# Design review: a minibinder for an ankyrin repeat protein

## The starting design and how it sits

The target is an ankyrin repeat protein from the canis group, possibly a single domain of it.

Target sequence: MEKSNVSYKWPFTRNVIEEIERSKYDEMNEHLPKIYTVEDYYIQIFYCIMQSDVSGLRSLINKLQELGVSLSTILYEVRTLDVGDNLLTYAVKQKKLDIVRFLLSIGANSNVANYNNETPLSISIENGSMDIAHAILVAQ

Starting design: SRFERILRLAFEDFKENLREEDPELYDRVDEEKAYRFFLTLLRFIIEGGMSPKEALEFLIENAAEMFAAFPDPYRKR

Predicted complex (target, then binder):
């Protein structure tokens, strides 16, 4: 998809996209939420995983712990909507070795499956990520 | 405000793309929670350095993937 040159495919946004382009970053940000809830931090965590942003993920986990959310909750009780992936199974599906290694290093249990009974190891084998499969096996 | 209207219009495309990609997930959407999801992630992406236009287009194009990945503000639990 050639996003930089084809914003017209989005019919509601097309009519205002040039105005967005001319807007200053600070003006747009004034209309966005300024205070994050715990749930907002969970959103940002999954985005960091999608982007392979280990430092961002670490900062967000630290922030949640400062707010009183246990590491156990973060690692095992925060689940994706579709199949209940936790952070580790999601990172394996996204093929993000650096994120997988980080999660394992902070104690993520490599045997916890999603709601479809897919484990980190089974996912890595099925998606062909042998570097991730190796990292998981070493951590067991 | 004018920016609120702009954001709501982009959110309509976000919702429409979700509906086309994953209608079952779409049917579970609490619209106001989804809008907060959209705005929160937009802010985070823009603060990370992406232009507002690029960030909006990224979110719209990846709506179903983003919602499927998200810890469930749409489920009651």
């Amino acid at each position: 998809m050639e996003k930089s040159n084809v914003s017209y495919k989005w019919p509601f946004t097309r009519n205002v996209i040039e105005e967005i382009e001319r807007s200053k970053y600070d003006e747009m940000n004034e209309h966005l939420p300024k205070i994050y809830t715990v749930e907002d931090y969970y959103i940002q965590i999954f985005y960091c995983i999608m982007q392979s942003d280990v430092s961002g993920l670490r900062s967000l986990i630290n922030k949640l712990q400062e707010l009183g959310v246990s590491l156990s909750t973060i690692l095992y009780e925060v689940r994706t909507l579709d199949v209940g992936d936790n952070l580790l199974t999601y990172a394996v599906k996204q093929k993000k070795l650096d994120i997988v290694r980080f999660l394992l290093s902070i104690g993520a249990n490599s045997n916890v499956a999603n709601y479809n009974n897919e484990t980190p190891l089974s996912i890595s084998i099925e998606n062909g990520s042998m570097d991730i499969a190796h990292a998981i096996l070493v951590a067991q | 405000s004018r920016f609120e209207r702009i954001l709501r219009l982009a959110f309509e495309d976000f919702k429409e793309n979700l509906r086309e990609e994953d209608p079952e997930l779409y049917d579970r959407v609490d619209e106001e929670k989804a809008y907060r999801f959209f705005l929160t992630l937009l802010r985070f992406i823009i603060e990370g350095g992406m232009s507002p236009k690029e960030a909006l287009e990224f979110l719209i194009e990846n709506a179903a993937e983003m919602f499927a990945a998200f810890p469930d503000p749409y489920r009651k639990r």

This review ranks a series of variants of the 77-residue minibinder, each against the best design so far. All structures and outcomes are computed, so every verdict describes a predicted interface that no experiment has checked.

The binder meets the target mainly through three of its four helices. Helix 1 runs along the target from Trp10 to Leu32. Helix 3 covers the target loop from Leu32 to Tyr36 and the following helix, which carries Asp40, Ile43 and Tyr47. Helix 4 touches both regions, while helix 2 and the binder's C-terminal loop meet the target loop around Leu81.

## Polar contacts with the target backbone

The first design carries R43I, in helix 3, and the predicted effect is negative. The binder's Arg43 lies against target Leu32, Pro33 and Tyr36, hydrogen bonding to Tyr36 and to the backbone of Pro33. Isoleucine still touches Leu32 and Pro33 and removes a positive charge near target Lys34, but its side chain cannot donate a hydrogen bond. Arginine's polar reach probably outweighs any repulsion, and it stays.

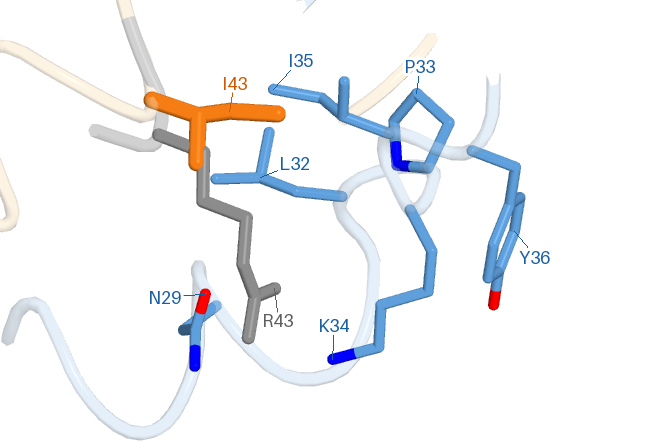
R43I beside target Leu32, Pro33 and Tyr36, with the old side chain in gray, the new one in orange and target residues in blue. Only one of the repeated predictions is pictured each time, with dashes for its possible hydrogen bonds; some don't hold up in repeat predictions, and the text doesn't count them.

D13L, in helix 1, has a negative predicted effect. The binder's Asp13 hydrogen bonds to the backbone of target Phe12 and Thr13 and to the Thr13 side chain, whereas leucine only rests against target Trp10. Backbone amides near the start of a helix often lack partners, so a carboxylate likely suits this spot in a way a hydrocarbon cannot. The edit is dropped.

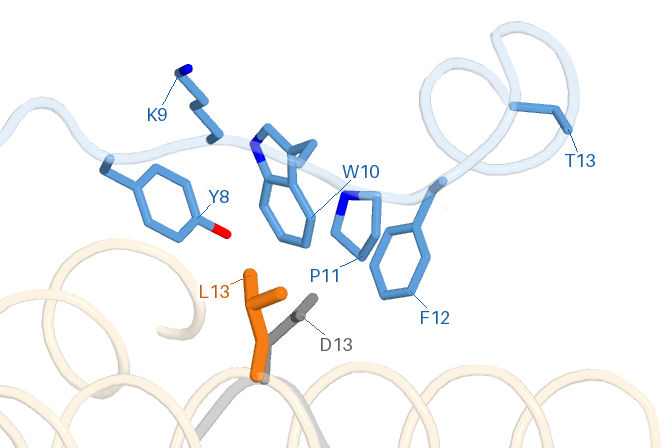
D13L with target Trp10, Pro11, Phe12 and Thr13.

## The nonpolar faces of helices 1 and 3

For L41W, in helix 3, the predicted effect is negative. Leucine contacts target Ile43 and Tyr47, and tryptophan extends this to Phe46 and Met50. Next door, however, the binder's Thr40 loses its contact with target Tyr36 and its hydrogen bond to Asp40. The bulky ring may be shifting how helix 3 seats, despite covering more surface. Leucine is retained.

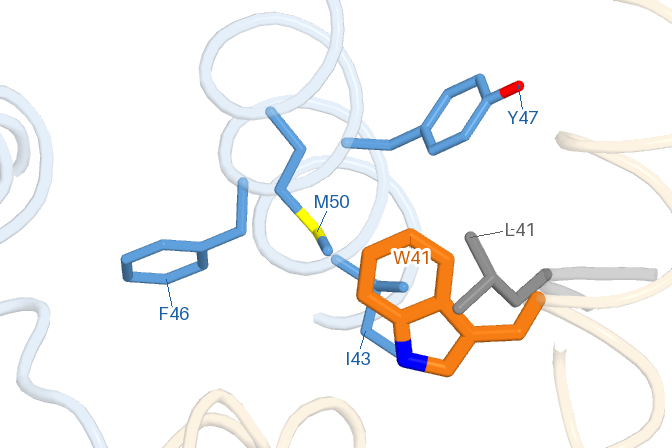
L41W among target Ile43, Phe46, Tyr47 and Met50.

The helix 1 edit L7A is neutral in its predicted effect. Leucine touches target Met28 and Leu32, while alanine makes no lasting contact, and the binder's Arg2 and Phe3 pick up target Lys24. The leucine's packing appears either dispensable or offset by this rearrangement. The starting design remains the best so far.

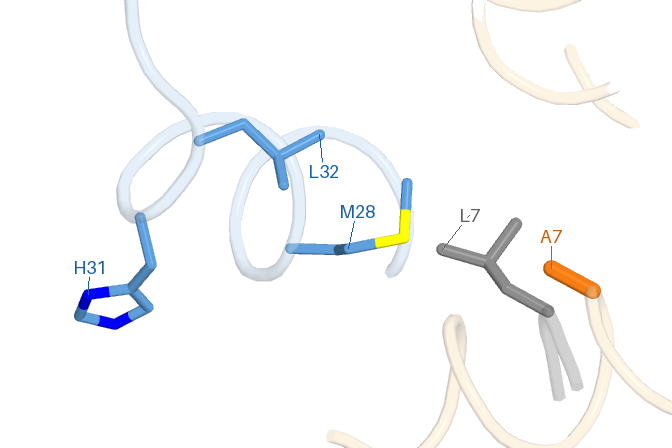
L7A near target Met28, His31 and Leu32.

With F37G, in helix 3, the predicted effect is positive. The phenylalanine ring rests on target Ile43, which glycine only grazes. Elsewhere, binder Leu25 gains contact with target Asp82, and binder Pro73 with target Glu39. Glycine usually costs helix stability, and the local contacts do not explain the gain, though removing the ring may let neighbouring segments settle closer. This becomes the best design so far, and F37G is carried forward.

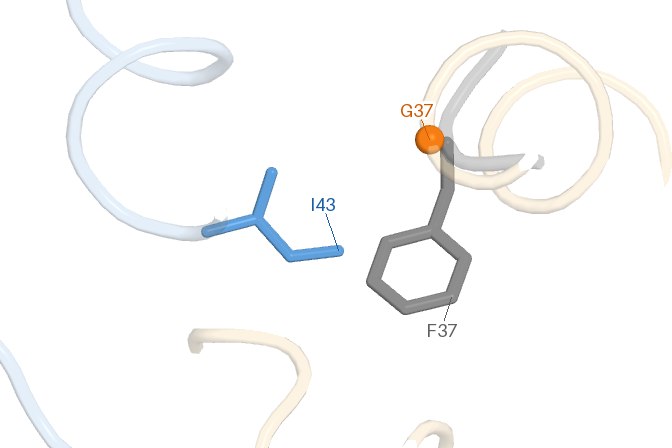
F37G opposite target Ile43.

F3M, at the start of helix 1, has a neutral predicted effect. Phenylalanine lies against target Ser23, Glu27 and His31, and methionine trades Ser23 for Met28 while keeping the others. A flexible nonpolar chain seems able to stand in for the ring, but the edit is not kept.

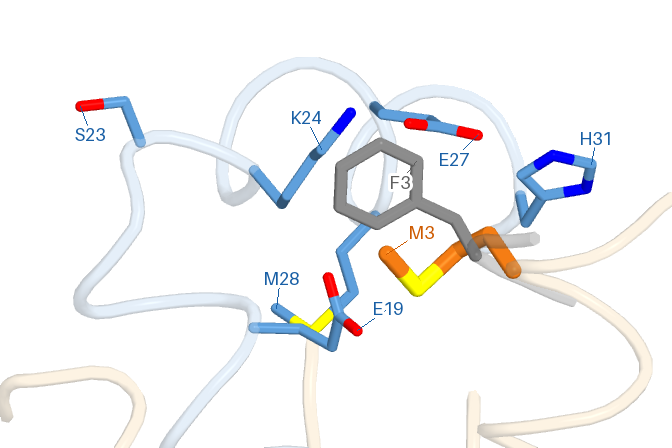
F3M with target Ser23, Glu27, Met28 and His31.

## Around the target's Pro33 and Leu81 loops

The next design makes the edit R43Y in helix 3, and its predicted effect is negative. Tyrosine preserves arginine's contacts with target Leu32, Lys34 and Tyr36, but loses both the packing against Pro33 and the hydrogen bond to its backbone. Isoleucine also lacks that bond, which suggests it is an important part of what arginine supplies. Arginine stays.

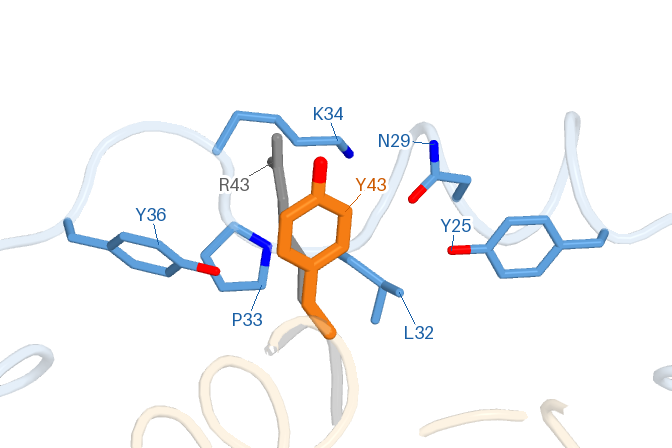
R43Y beside target Leu32, Pro33, Lys34 and Tyr36.

In the binder's C-terminal loop, F70I gives a negative predicted effect. The main-chain hydrogen bond with target Leu81 survives, but isoleucine does not reach target Ile43 as phenylalanine does. Helix 4 also loses contacts with target Trp10 and Ile20. The longer, flat side chain plausibly braces this loop against the target helix, and phenylalanine is retained.

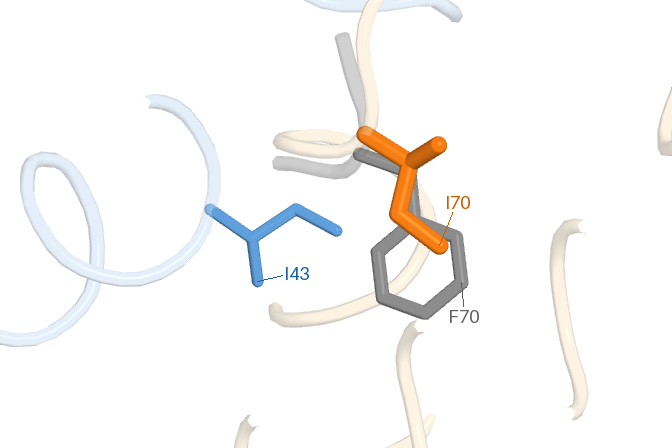
F70I next to target Ile43.

The predicted effect of A69I, at the end of helix 4, is positive. Alanine touches target Phe46 and Tyr90, and isoleucine keeps both while reaching Tyr47 and Met50. A hydrogen bond also appears between binder Glu47 and target Tyr36. The larger branched side chain probably fills a hydrophobic recess that a methyl group leaves partly empty. A69I joins F37G in the best design so far.

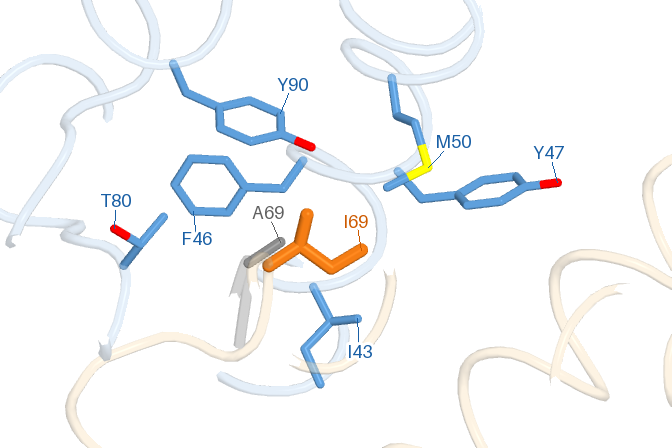
A69I among target Phe46, Tyr47, Met50 and Tyr90.

R43Y, now made alongside F37G and A69I, has a negative predicted effect. Here tyrosine lies against target Asn29, Leu32 and Tyr36, giving up arginine's contacts with Pro33 and Lys34 and the backbone hydrogen bond. The bond from binder Glu47 to target Tyr36 goes too. In either background, a ring seems a poor substitute for arginine's long hydrogen bond donor, and the edit is dropped.

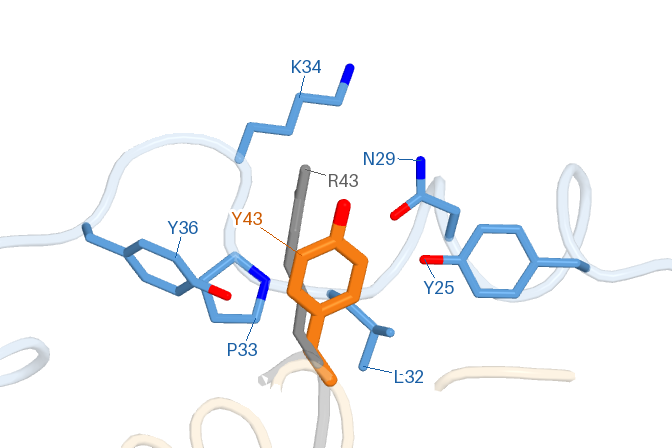
R43Y with target Asn29, Leu32, Pro33 and Tyr36.

## The target helices bearing Val16 and Asp40

For I6L, in helix 1, the predicted effect is neutral. Isoleucine sits on target Val16 and Ile20, whereas leucine contacts Glu19. The binder's Phe3 meanwhile gains target Glu19 and Ile20, so a neighbour may be covering part of the vacated surface. Isoleucine remains.

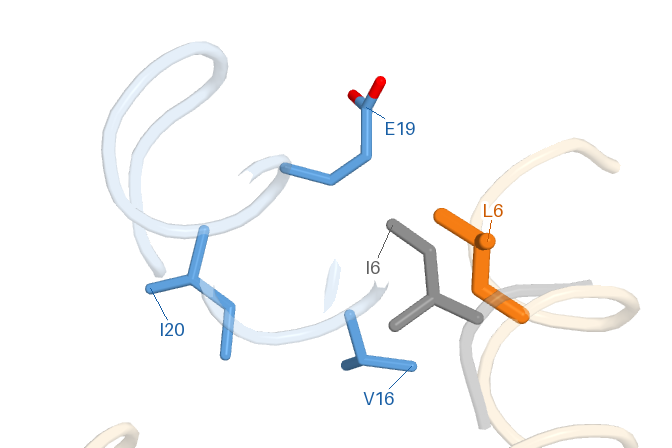
I6L against target Val16, Glu19 and Ile20.

T40H, in the middle of helix 3, has a strongly negative predicted effect. Threonine contacts target Tyr36 and Asp40 and hydrogen bonds to the Asp40 side chain. Histidine bonds instead to the Asp40 backbone and to target Gln44, and adds packing with Ile43 and Gln44. These contacts alone do not explain so large a penalty. One possibility is that the ring is too bulky for the close approach of the two helices. The edit is discarded.

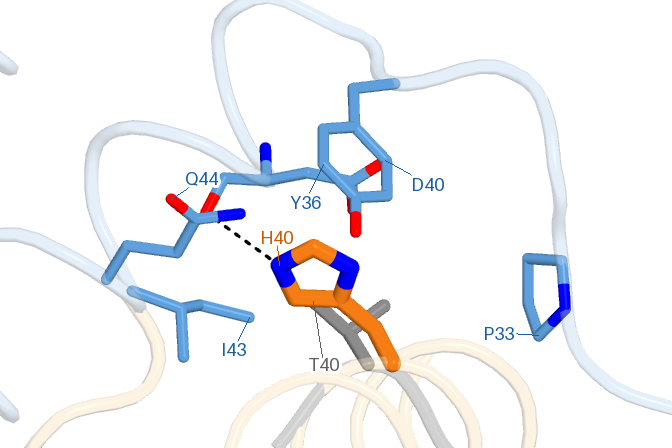
T40H among target Tyr36, Asp40, Ile43 and Gln44.

## The target's N-terminal edge

At the end of helix 1, E21Y is neutral in its predicted effect. Glutamate only brushes target Lys9, and tyrosine rests on target Val6. The new contact is probably too exposed to add much, and the best design so far is unchanged.

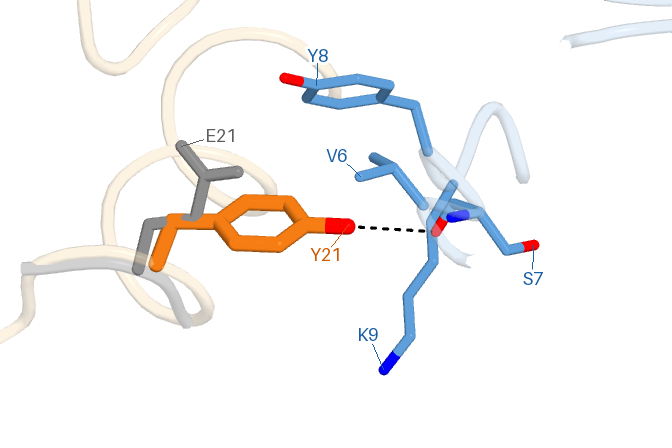
E21Y near target Val6, Tyr8 and Lys9.

The design with E16A, in helix 1, shows a neutral predicted effect. Glutamate has only a glancing contact with target Tyr8, and alanine has no consistent partner. There appears to be little to lose at this position, and the edit is not carried forward.

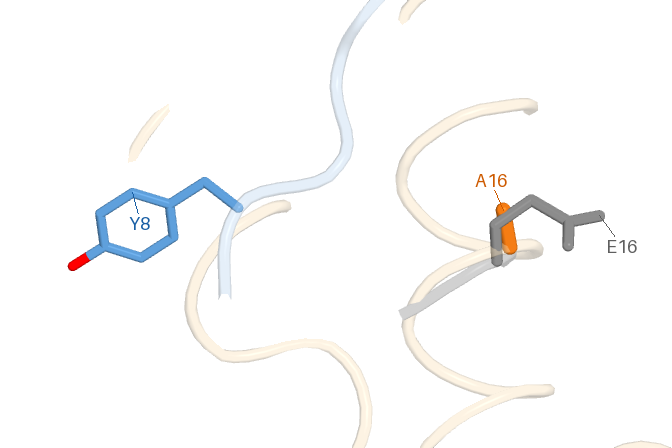
E16A beside target Tyr8.

E61K reverses a charge on helix 4, and the predicted effect is neutral. Both side chains lie against target Trp10, with lysine also reaching Tyr8. The contact likely depends on the aliphatic stem they share more than on the charge at the tip. Glutamate stays.

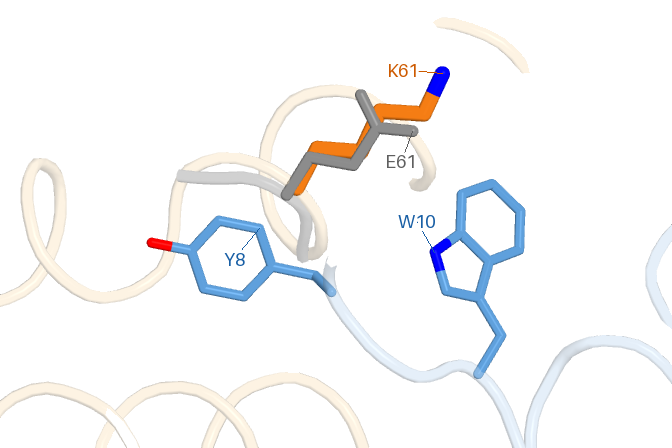
E61K with target Tyr8 and Trp10.

## The acidic patch at target Glu39 and Asp40

P73S, in the C-terminal loop, has a positive predicted effect. Proline simply rests against target Glu39, whereas serine hydrogen bonds to it. Proline has no donor to offer a carboxylate, so the new bond is a plausible cause, perhaps helped by a freer backbone. Contacts also shift along helix 1, where binder Arg2 gains a salt bridge with target Glu27. The best design so far now carries F37G, A69I and P73S.

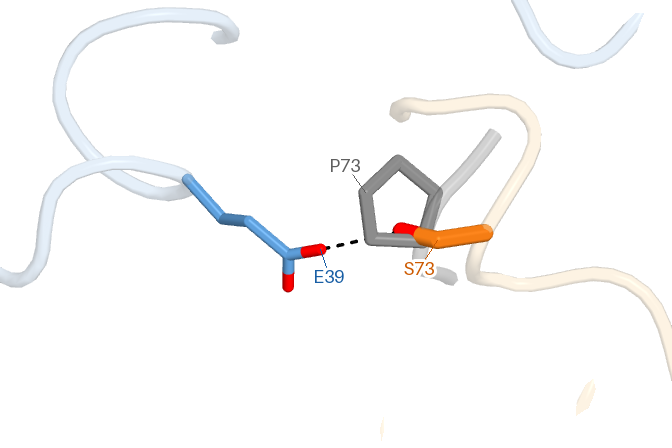
P73S next to target Glu39.

With T40I, in helix 3, the predicted effect is neutral. Isoleucine keeps threonine's contacts with target Tyr36 and Asp40 and adds Pro33, but loses the hydrogen bond to Asp40. Taken with the histidine result, this suggests that a compact, beta-branched shape matters more here than the hydroxyl. Threonine is retained.

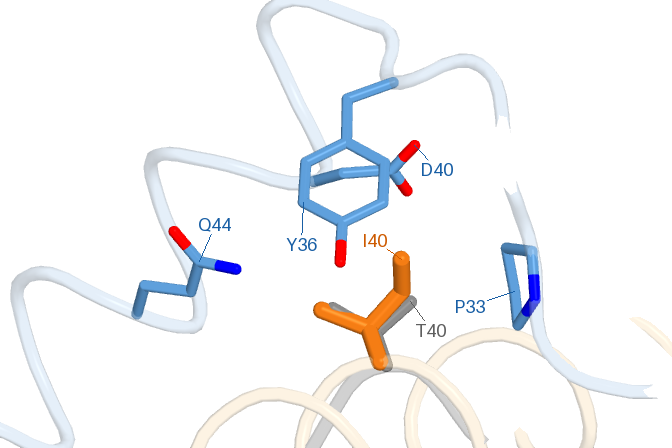
T40I among target Pro33, Tyr36, Asp40 and Gln44.

## The N-terminal end of helix 1

The predicted effect of F3I is neutral. Phenylalanine spans target Ser23, Glu27, Met28 and His31, and isoleucine holds all but Ser23. As with methionine, a smaller nonpolar side chain seems sufficient for this surface. The edit is not kept.

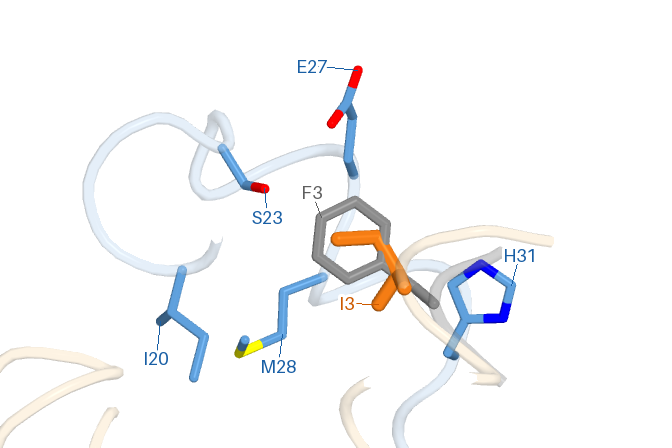
F3I beside target Ser23, Glu27, Met28 and His31.

F3L gives a neutral predicted effect. Leucine keeps target Glu27 and His31 but lets go of Ser23 and Met28. Every residue tried at binder position 3 touches Glu27 and His31, so general nonpolar cover there may be all that is needed. Phenylalanine stays.

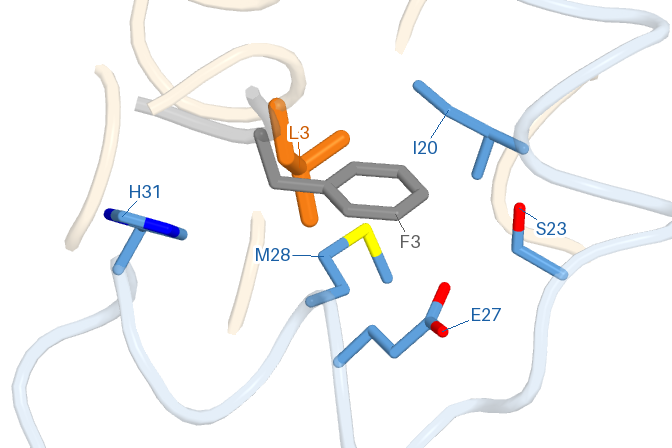
F3L with target Ser23, Glu27, Met28 and His31.

## The whole interface

The best design overall combines F37G, A69I and P73S. Relative to the start, their joint predicted effect is strongly positive, and the interface is modelled with confidence.

Final design: SRFERILRLAFEDFKENLREEDPELYDRVDEEKAYRGFLTLLRFIIEGGMSPKEALEFLIENAAEMFAIFPDSYRKR

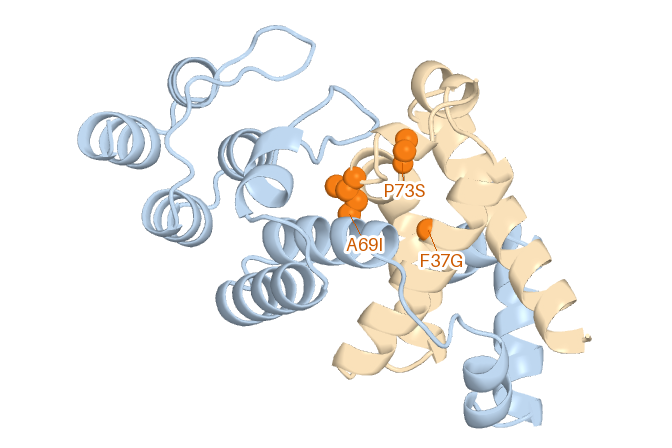
The final complex, with the target in pale blue, the binder in pale orange and the side chains that differ from the start as orange spheres.

The predictions favor a binder that pairs well-fitted hydrophobic packing with specific polar contacts. On the target surface formed by Ile43, Phe46, Tyr47, Met50 and Tyr90, they prefer isoleucine to alanine at binder position 69, phenylalanine to isoleucine at 70 and leucine to tryptophan at 41. Glycine ranks above phenylalanine at 37, so size has to be judged site by site. Position 40 accepts beta-branched threonine or isoleucine.

The favored polar residues on the binder are Asp13, facing the backbone of target Phe12 and Thr13, Arg43, reaching the backbone of target Pro33, and Ser73, a small donor for target Glu39. Binder position 3 accepts several nonpolar side chains, and positions 6, 7, 16, 21 and 61 each tolerate the one substitution tried.

The predictions argue against replacing the binder's Asp13 or Arg43 with side chains that lose those backbone bonds, against trimming Phe70, and against tryptophan at 41 or, above all, histidine at 40. Both of those rings touch more of the target and still give a poorer predicted interface.